Designing a minibinder against a bS18-alanine N-acetyltransferase

The binder covers a surface of strands bordered by helices and loops, where hydrophobic patches lie among charged side chains and exposed backbone. This surface belongs to the [ribosomal protein bS18]-alanine N-acetyltransferase of an unclassified member of the Elusimicrobiota, and the sequence may be one domain of that protein. All structures here are computer models, and the binding outcomes are predictions drawn from them rather than measurements.

Target sequence: MNARPARPADLPELLAIERSCPAAPQWSESSLAAGLGSARSRLLVLEDAGRVQGFAALLVVPPEAELTSIVIRPEAQGRGLGRDLLAGAAAEARSSGCSKLSLEVSAANGRALGFYEAAGFKAVGRRPKYYGDGSDAVLMDLGLS

Starting binder, 63 residues: GIRYYKRDVRKGNDLYRLALIYDEDKETVDVIVFPILEGTGQKRFVKEYLVPKDFDLSKIPLN

Here is the predicted structure of the unmutated complex.
Amino acid sequence: MNARPARPADLPELLAIERSCPAAPQWSESSLAAGLGSARSRLLVLEDAGRVQGFAALLVVPPEAELTSIVIRPEAQGRGLGRDLLAGAAAEARSSGCSKLSLEVSAANGRALGFYEAAGFKAVGRRPKYYGDGSDAVLMDLGLS
Amino acid sequence: GIRYYKRDVRKGNDLYRLALIYDEDKETVDVIVFPILEGTGQKRFVKEYLVPKDFDLSKIPLN
Repeated sequence: MNARPARPADLPELLAIERSCPAAPQWSESSLAAGLGSARSRLLVLEDAGRVQGFAALLVVPPEAELTSIVIRPEAQGRGLGRDLLAGAAAEARSSGCSKLSLEVSAANGRALGFYEAAGFKAVGRRPKYYGDGSDAVLMDLGLS
Repeated sequence: GIRYYKRDVRKGNDLYRLALIYDEDKETVDVIVFPILEGTGQKRFVKEYLVPKDFDLSKIPLN
């Protein structure tokens, strides 16, 4: 597992990765930098072959953590790197004293739903018509024992 | 201990999550504002504010 805490020197690479992913949020540099400076935030990067291939953002408030973002470069997708990064995020949450990692994802995003289910997340709730496109949010939890 | 509450606020067409983190030992609340991104469920960390416990949350800047 090659996940590590992000450093300020990673910011240019993180922005480039986000820009290369059509479905990813387009965080400003200031938003990513603010996440690095917060005591409640964890920003993890996945390095492979000496390059940052993706990142994950957590909000950590023990005993729970929330996965707020996860992004893998398009050309690096399909190689199990997303699973590795998610495992790193879960490990970070556990080591921070959390017993649960939660997330929210659109019911219309079948690829993401499948990705989280394969990692052991279970649907625990739903917010109807939560997103502006009319799709529901699916609430998913992963137990961290 | 620490207590964590979530409050969703809609302003116009935009949806925001306020993560409200209370520490019983402090007179302040840590407020973290996330715009909620359409269709992906991913959240952008925007700003973190440290405000008094009785602060009027309607006055938290959302942008």

The binder meets the target mainly through four strands. Each candidate makes one or two changes to the binder and is compared with the baseline, the best design so far.

The first candidate is F55Y, at a binder loop position with no steady target contact. The short version for F55Y: likely better binding, as predicted. The tyrosine makes no steady contact either, so the interface does not explain the gain. F55Y enters the baseline.

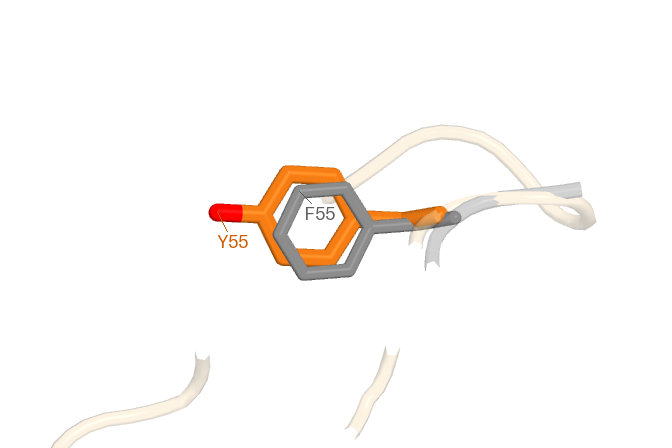
F55Y with no target residue near enough to draw, in the close-up colours of gray for the old side chain, orange for the new and blue for the target. Here and below, any dashes link polar atoms that lie close in one sampled model; the text counts only contacts that most of the models share.

N13K replaces a loop asparagine that also has no lasting contact with the target. When it is introduced into the baseline, predicted binding is essentially unchanged. The lysine finds no partner, which may be why its charge matters little. The baseline stays.

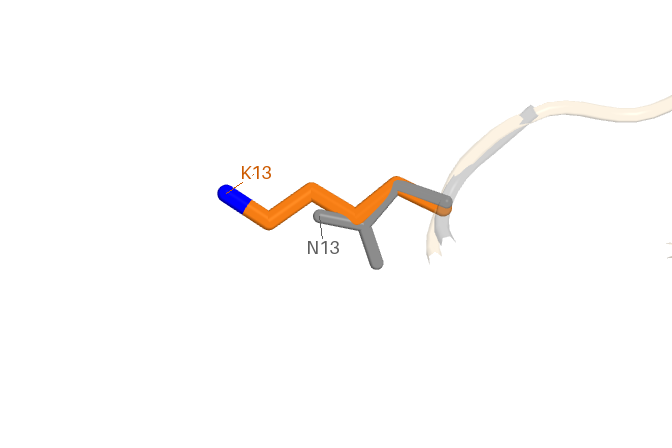
N13K, with no target residue near enough to draw.

Next come E38S and T40I, both in a loop. Binder E38 hydrogen-bonds to the backbone of target G132, while T40 has no steady partner. The pair may render the binder less potent, according to the prediction. The serine rests against target Y131 without that bond, the isoleucine engages nothing, and binder F34 loses its packing on target L59 and T68. Either loss could matter, and the pair is dropped.

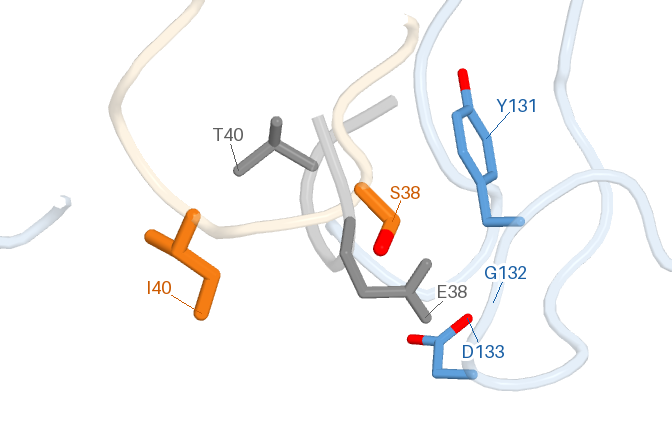
E38S and T40I near target Y131, G132 and D133, with the old binder laid onto the new pose.

I32D changes a third-strand isoleucine that lies against target R40. Predicted binding after I32D is far weaker, and the change is discarded. The model cannot place the binder with confidence. Aspartate might seem a natural partner for arginine, but this site probably needs a nonpolar group against the arginine's hydrocarbon stem.

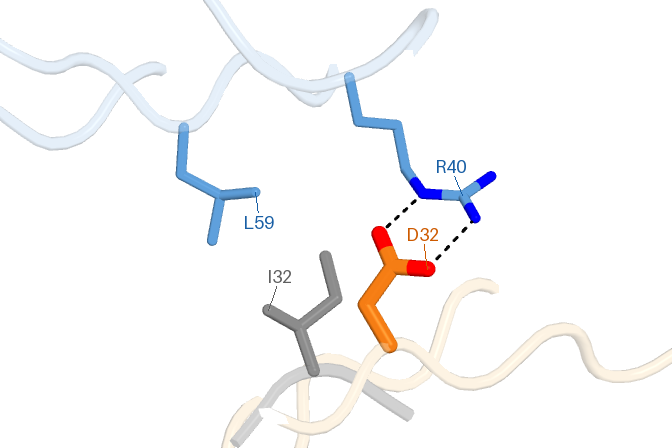
I32D beside target R40 and L59.

R10A removes a first-strand arginine that hydrogen-bonds to the backbone of target Y130. It is expected to weaken binding and is not kept. Alanine makes no steady contact, and binder E38 now sits near the like charge of target D133. The lost bond and this repulsion plausibly outweigh a new hydrogen bond from binder R44 to target S69.

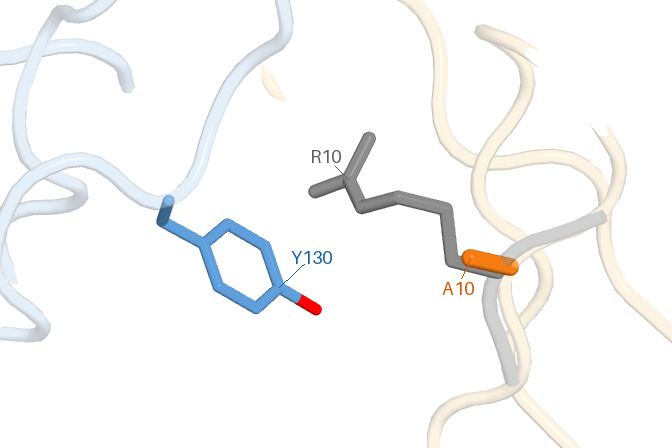
R10A beside target Y130.

L37V and R44H arrive together. Binder L37, on the third strand, packs against target P25, and R44, on the fourth, lies against target Q26 and W27 and bonds to the Q26 backbone. Modelled binding strength for this variant seems level with the baseline, which stays. Valine still meets P25, histidine packs on P25 and W27, and binder Q42 also reaches P25. This packing may offset the lost bond.

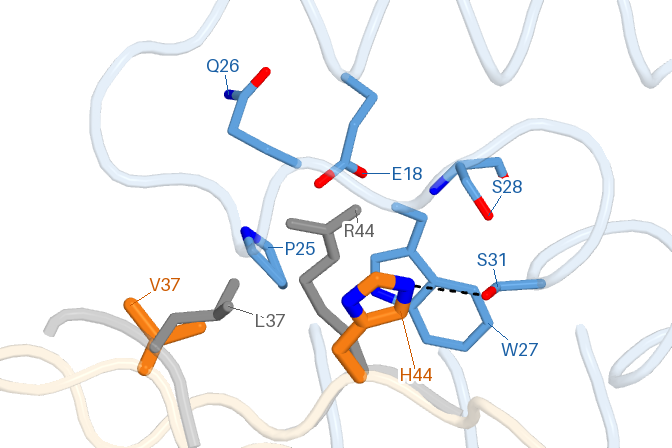
L37V and R44H near target P25, Q26 and W27.

Another candidate pairs T40L with F45H. Binder T40 has no steady contact, whereas F45, on the fourth strand, rests on target A34, G35 and S38. The short version of the prediction: likely worse binding, so neither is kept. Leucine finds no partner, histidine only grazes target S28 and S31, and binder Y4 leaves target E64. A smaller, more polar ring may suit this patch poorly, though the changes are not tested apart.

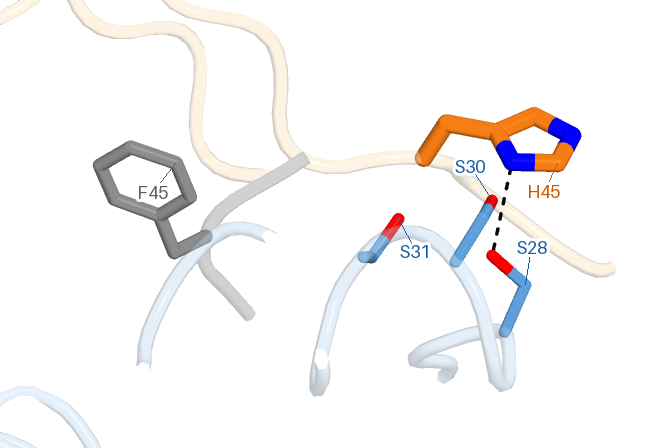
F45H near target S28, S30 and S31, with the old binder laid onto the new pose.

L37W and R44S revisit the binder residues that touch target P25, Q26 and W27. When they are introduced, predicted binding is weakened, and the baseline stands. The pose shifts, with tryptophan lying on target Y131, G132 and D133 and serine hardly reaching Q26. Binder D30 loses its salt bridge to target R40, and binder E38 its bond to G132. The new contacts apparently fail to repay these losses.

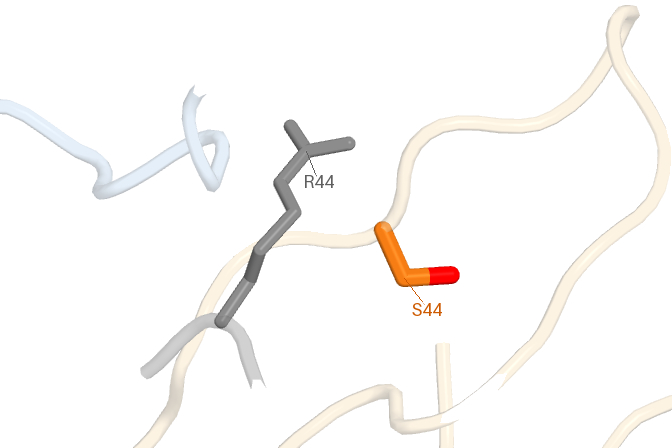
R44S, with the old binder laid onto the new pose and no target residue near enough to draw.

R44L and F45Y alter neighbours on the fourth strand, the arginine against target Q26 and W27 and the phenylalanine against target A34, G35 and S38. In the model they may render the binder less potent, and both are set aside. Leucine packs on the target's W27 and F55 but has no side-chain hydrogen-bond donor, while tyrosine merely brushes target S31. Losing the phenylalanine's packing is one plausible cause.

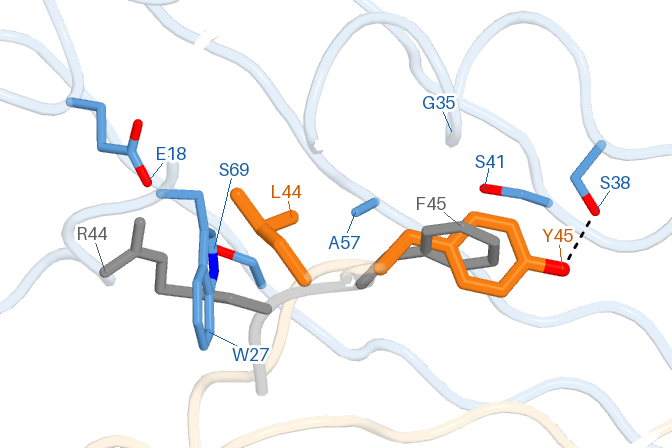
R44L and F45Y near target W27, G35, S38 and S41.

E48Y replaces a fourth-strand glutamate that hydrogen-bonds to target S38. Computed binding after E48Y is weaker, so the glutamate stays. Tyrosine packs on target S31 and A34 and makes a backbone hydrogen bond with S31, but the pose shifts. Binder D30 parts from target R40, and binder R10 from target Y130. A bulky group here seems to gain local contact at the expense of distant ones.

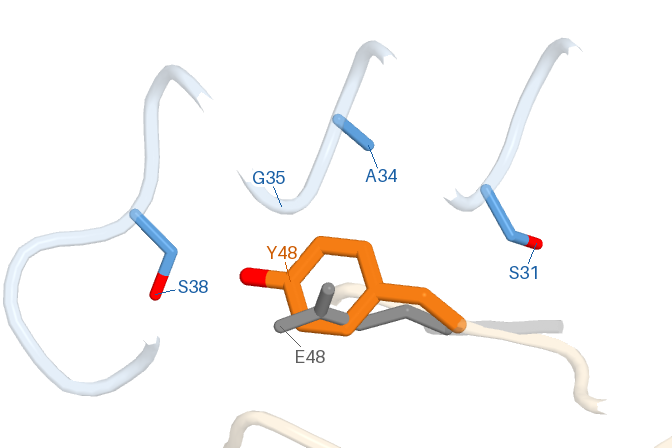
E48Y near target S31, A34, G35 and S38, with the old binder laid onto the new pose.

Now consider I2E with L37N. Binder I2, on the first strand, only brushes target R40 and V61, and L37 packs on target P25. The pair is expected to improve binding and joins the baseline. Glutamate forms a salt bridge with R40, while asparagine bonds to the backbone of target A23 and lies against A24 and P25. Each offers a suitable partner to a polar target group, so either or both may be responsible.

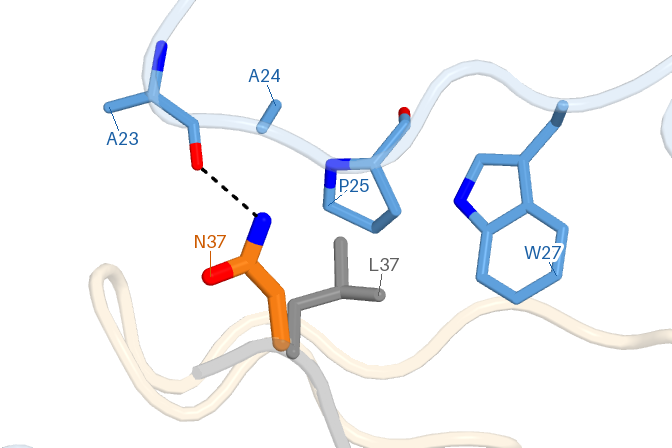
L37N near target A23, A24, P25 and W27.

F45K replaces the ring that now covers target A34, G35, S38 and S41. Predicted binding strength seems lower than for the baseline, and the change is dropped. Lysine hydrogen-bonds to S41 but gives up the packing, and binder K6, I32 and E48 lose contacts too. With no second change involved, this is the clearest sign that the patch prefers a broad nonpolar face.

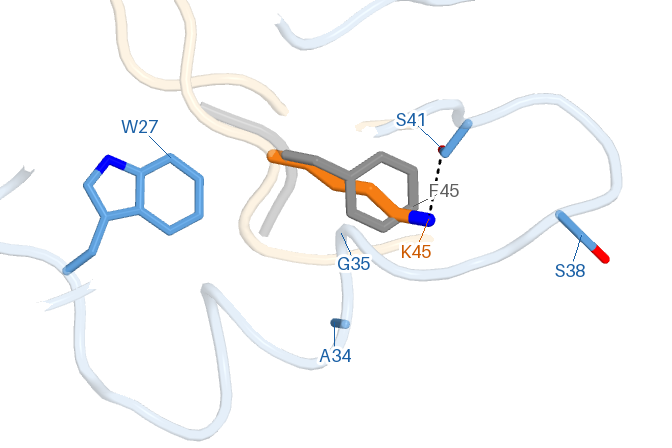
F45K near target A34, G35, S38 and S41.

D30T and F34W both lie on the third strand, where D30 forms a salt bridge with target R40 and F34 packs on target L59 and T68. The short version: likely much worse predicted binding, so the baseline holds. Threonine touches R40 but cannot pair with its charge. Tryptophan keeps the phenylalanine's partners, yet binder K6 and K43 lose salt bridges to target E64 and E104, respectively. Lost charge pairing, added bulk or both could be to blame.

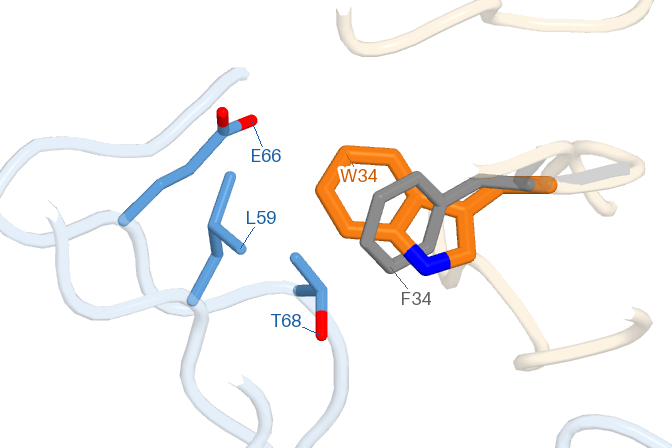
F34W near target L59, E66 and T68.

The next candidate carries Y4I and I21E. On the first strand, Y4 packs on target L59, V61 and E64 and hydrogen-bonds to E66; on the second, I21 lies against target R40 and V61. When both are introduced, predicted binding is greatly weakened, and they are discarded. No reliable pose emerges. Removing a ring and its hydroxyl while putting a charge beside V61 probably disrupts this largely nonpolar cluster, though the individual effects are unknown.

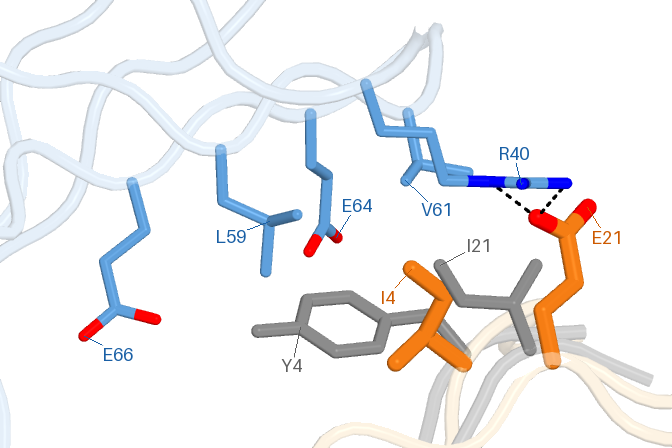
Y4I and I21E near target R40, L59, V61, E64 and E66.

F34H and F45I replace the binder rings on target L59 and T68 and on the patch around target G35. They may render the binder less potent, by the model's estimate, and are not carried forward. Histidine scarcely touches L59 and T68, and isoleucine only skims target W27, S31 and G35. Both fit loosely, which suggests that shape matters here as well as hydrophobicity.

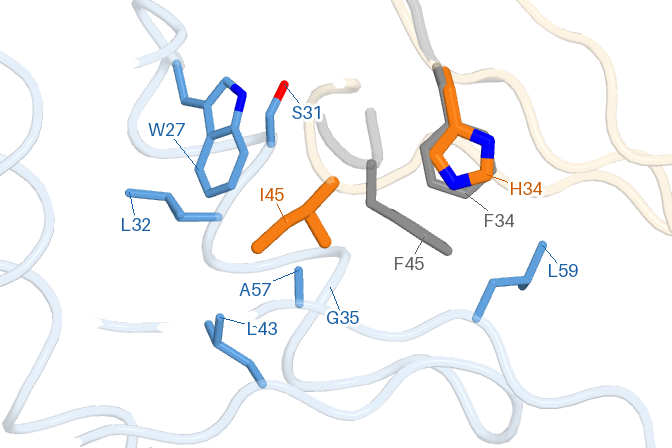
F34H and F45I near target W27, S31, G35 and L59.

N13K returns, now with P35V on the third strand. Neither old residue has a steady target contact. Predicted binding after the pair is stronger, and both enter the baseline. Lysine again touches nothing, while valine packs on target P25. Binder I36 gains packing on target Y131, and binder F45 and V46 gain backbone hydrogen bonds with target W27 and S31, although binder K6 and R17 lose salt bridges. Since N13K alone had little effect on an earlier baseline, P35V is the likelier cause. Valine suits a strand and restores the backbone NH that proline lacks.

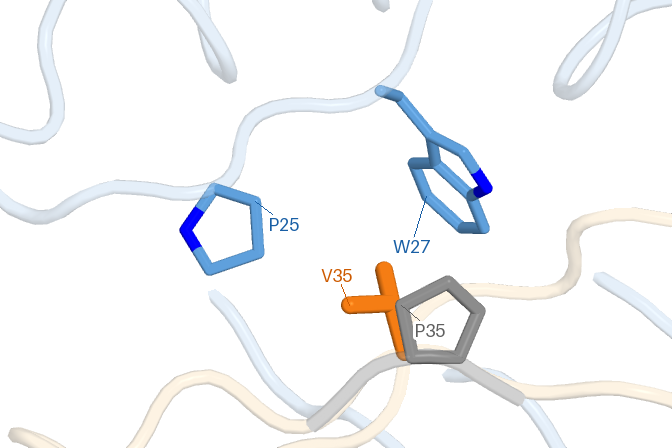
P35V beside target P25 and W27.

V46K alters the fourth-strand residue that makes a backbone hydrogen bond with target S31. It is expected to leave binding as is, and the valine stays. Lysine only grazes S31, which suggests that the bond adds little on its own.

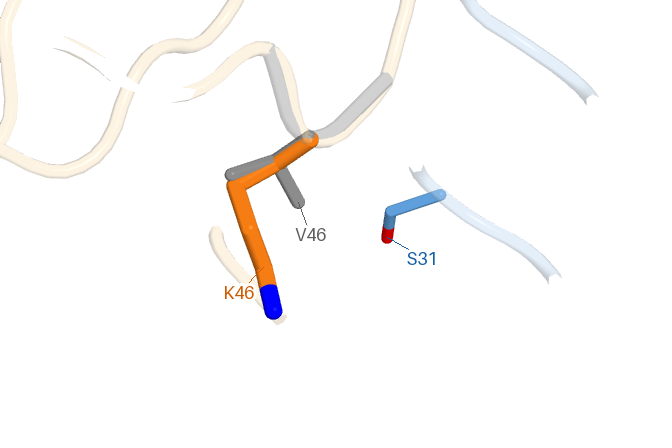
V46K beside target S31.

D8M is combined with Q42L. On the first strand, D8 packs against and hydrogen-bonds to target Y130; on the fourth, Q42 lies on target S69 and bonds to the backbone of target I70. Modelled binding strength seems far lower than for the baseline, so neither is kept. Methionine still touches Y130 and leucine meets target P25 and S69, but both hydrogen bonds vanish, and binder L15 leaves Y130. Packing appears to be a poor substitute for polar pairing at one or both sites.

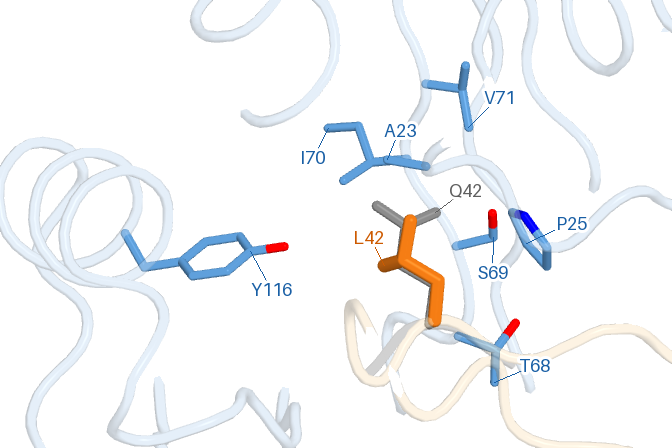
Q42L near target P25, S69 and I70.

The best design overall therefore carries I2E, N13K, P35V, L37N and F55Y. Its predicted binding is far better than that of the starting binder, and its interface is modelled with confidence.

Final binder: GERYYKRDVRKGKDLYRLALIYDEDKETVDVIVFVINEGTGQKRFVKEYLVPKDYDLSKIPLN

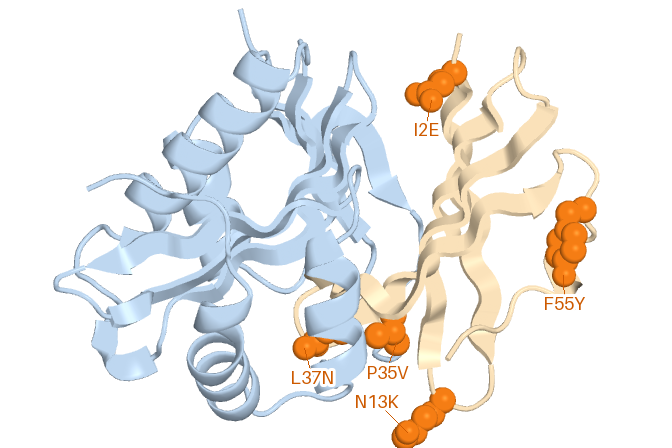
The final complex, with the target pale blue, the binder pale orange and side chains that differ from the start as orange spheres.

For this target, the predictions favor a nonpolar centre with well-matched polar groups around it. Binder Y4, I21 and F34 cover target L59, V61 and T68, and phenylalanine at binder position 45 fits the patch around target G35 better than any replacement tried. Target R40 appears to want both acidic partners, at binder positions 2 and 30, and nonpolar packing, at 21 and 32. Valine at binder position 35 suits target P25.

The favored design also keeps binder K6, R17 and K43 facing target E104, and hydrogen bonds from binder D8, E38, Q42 and E48 to target Y130, G132, I70 and S38, respectively. Many of these positions are tested only in pairs or not at all, so their separate importance is uncertain. The predictions argue against putting charge into packing sites, removing the arginine at binder position 10, trading hydrogen-bonding side chains for purely nonpolar ones, and adding bulk that moves the binder off its existing contacts.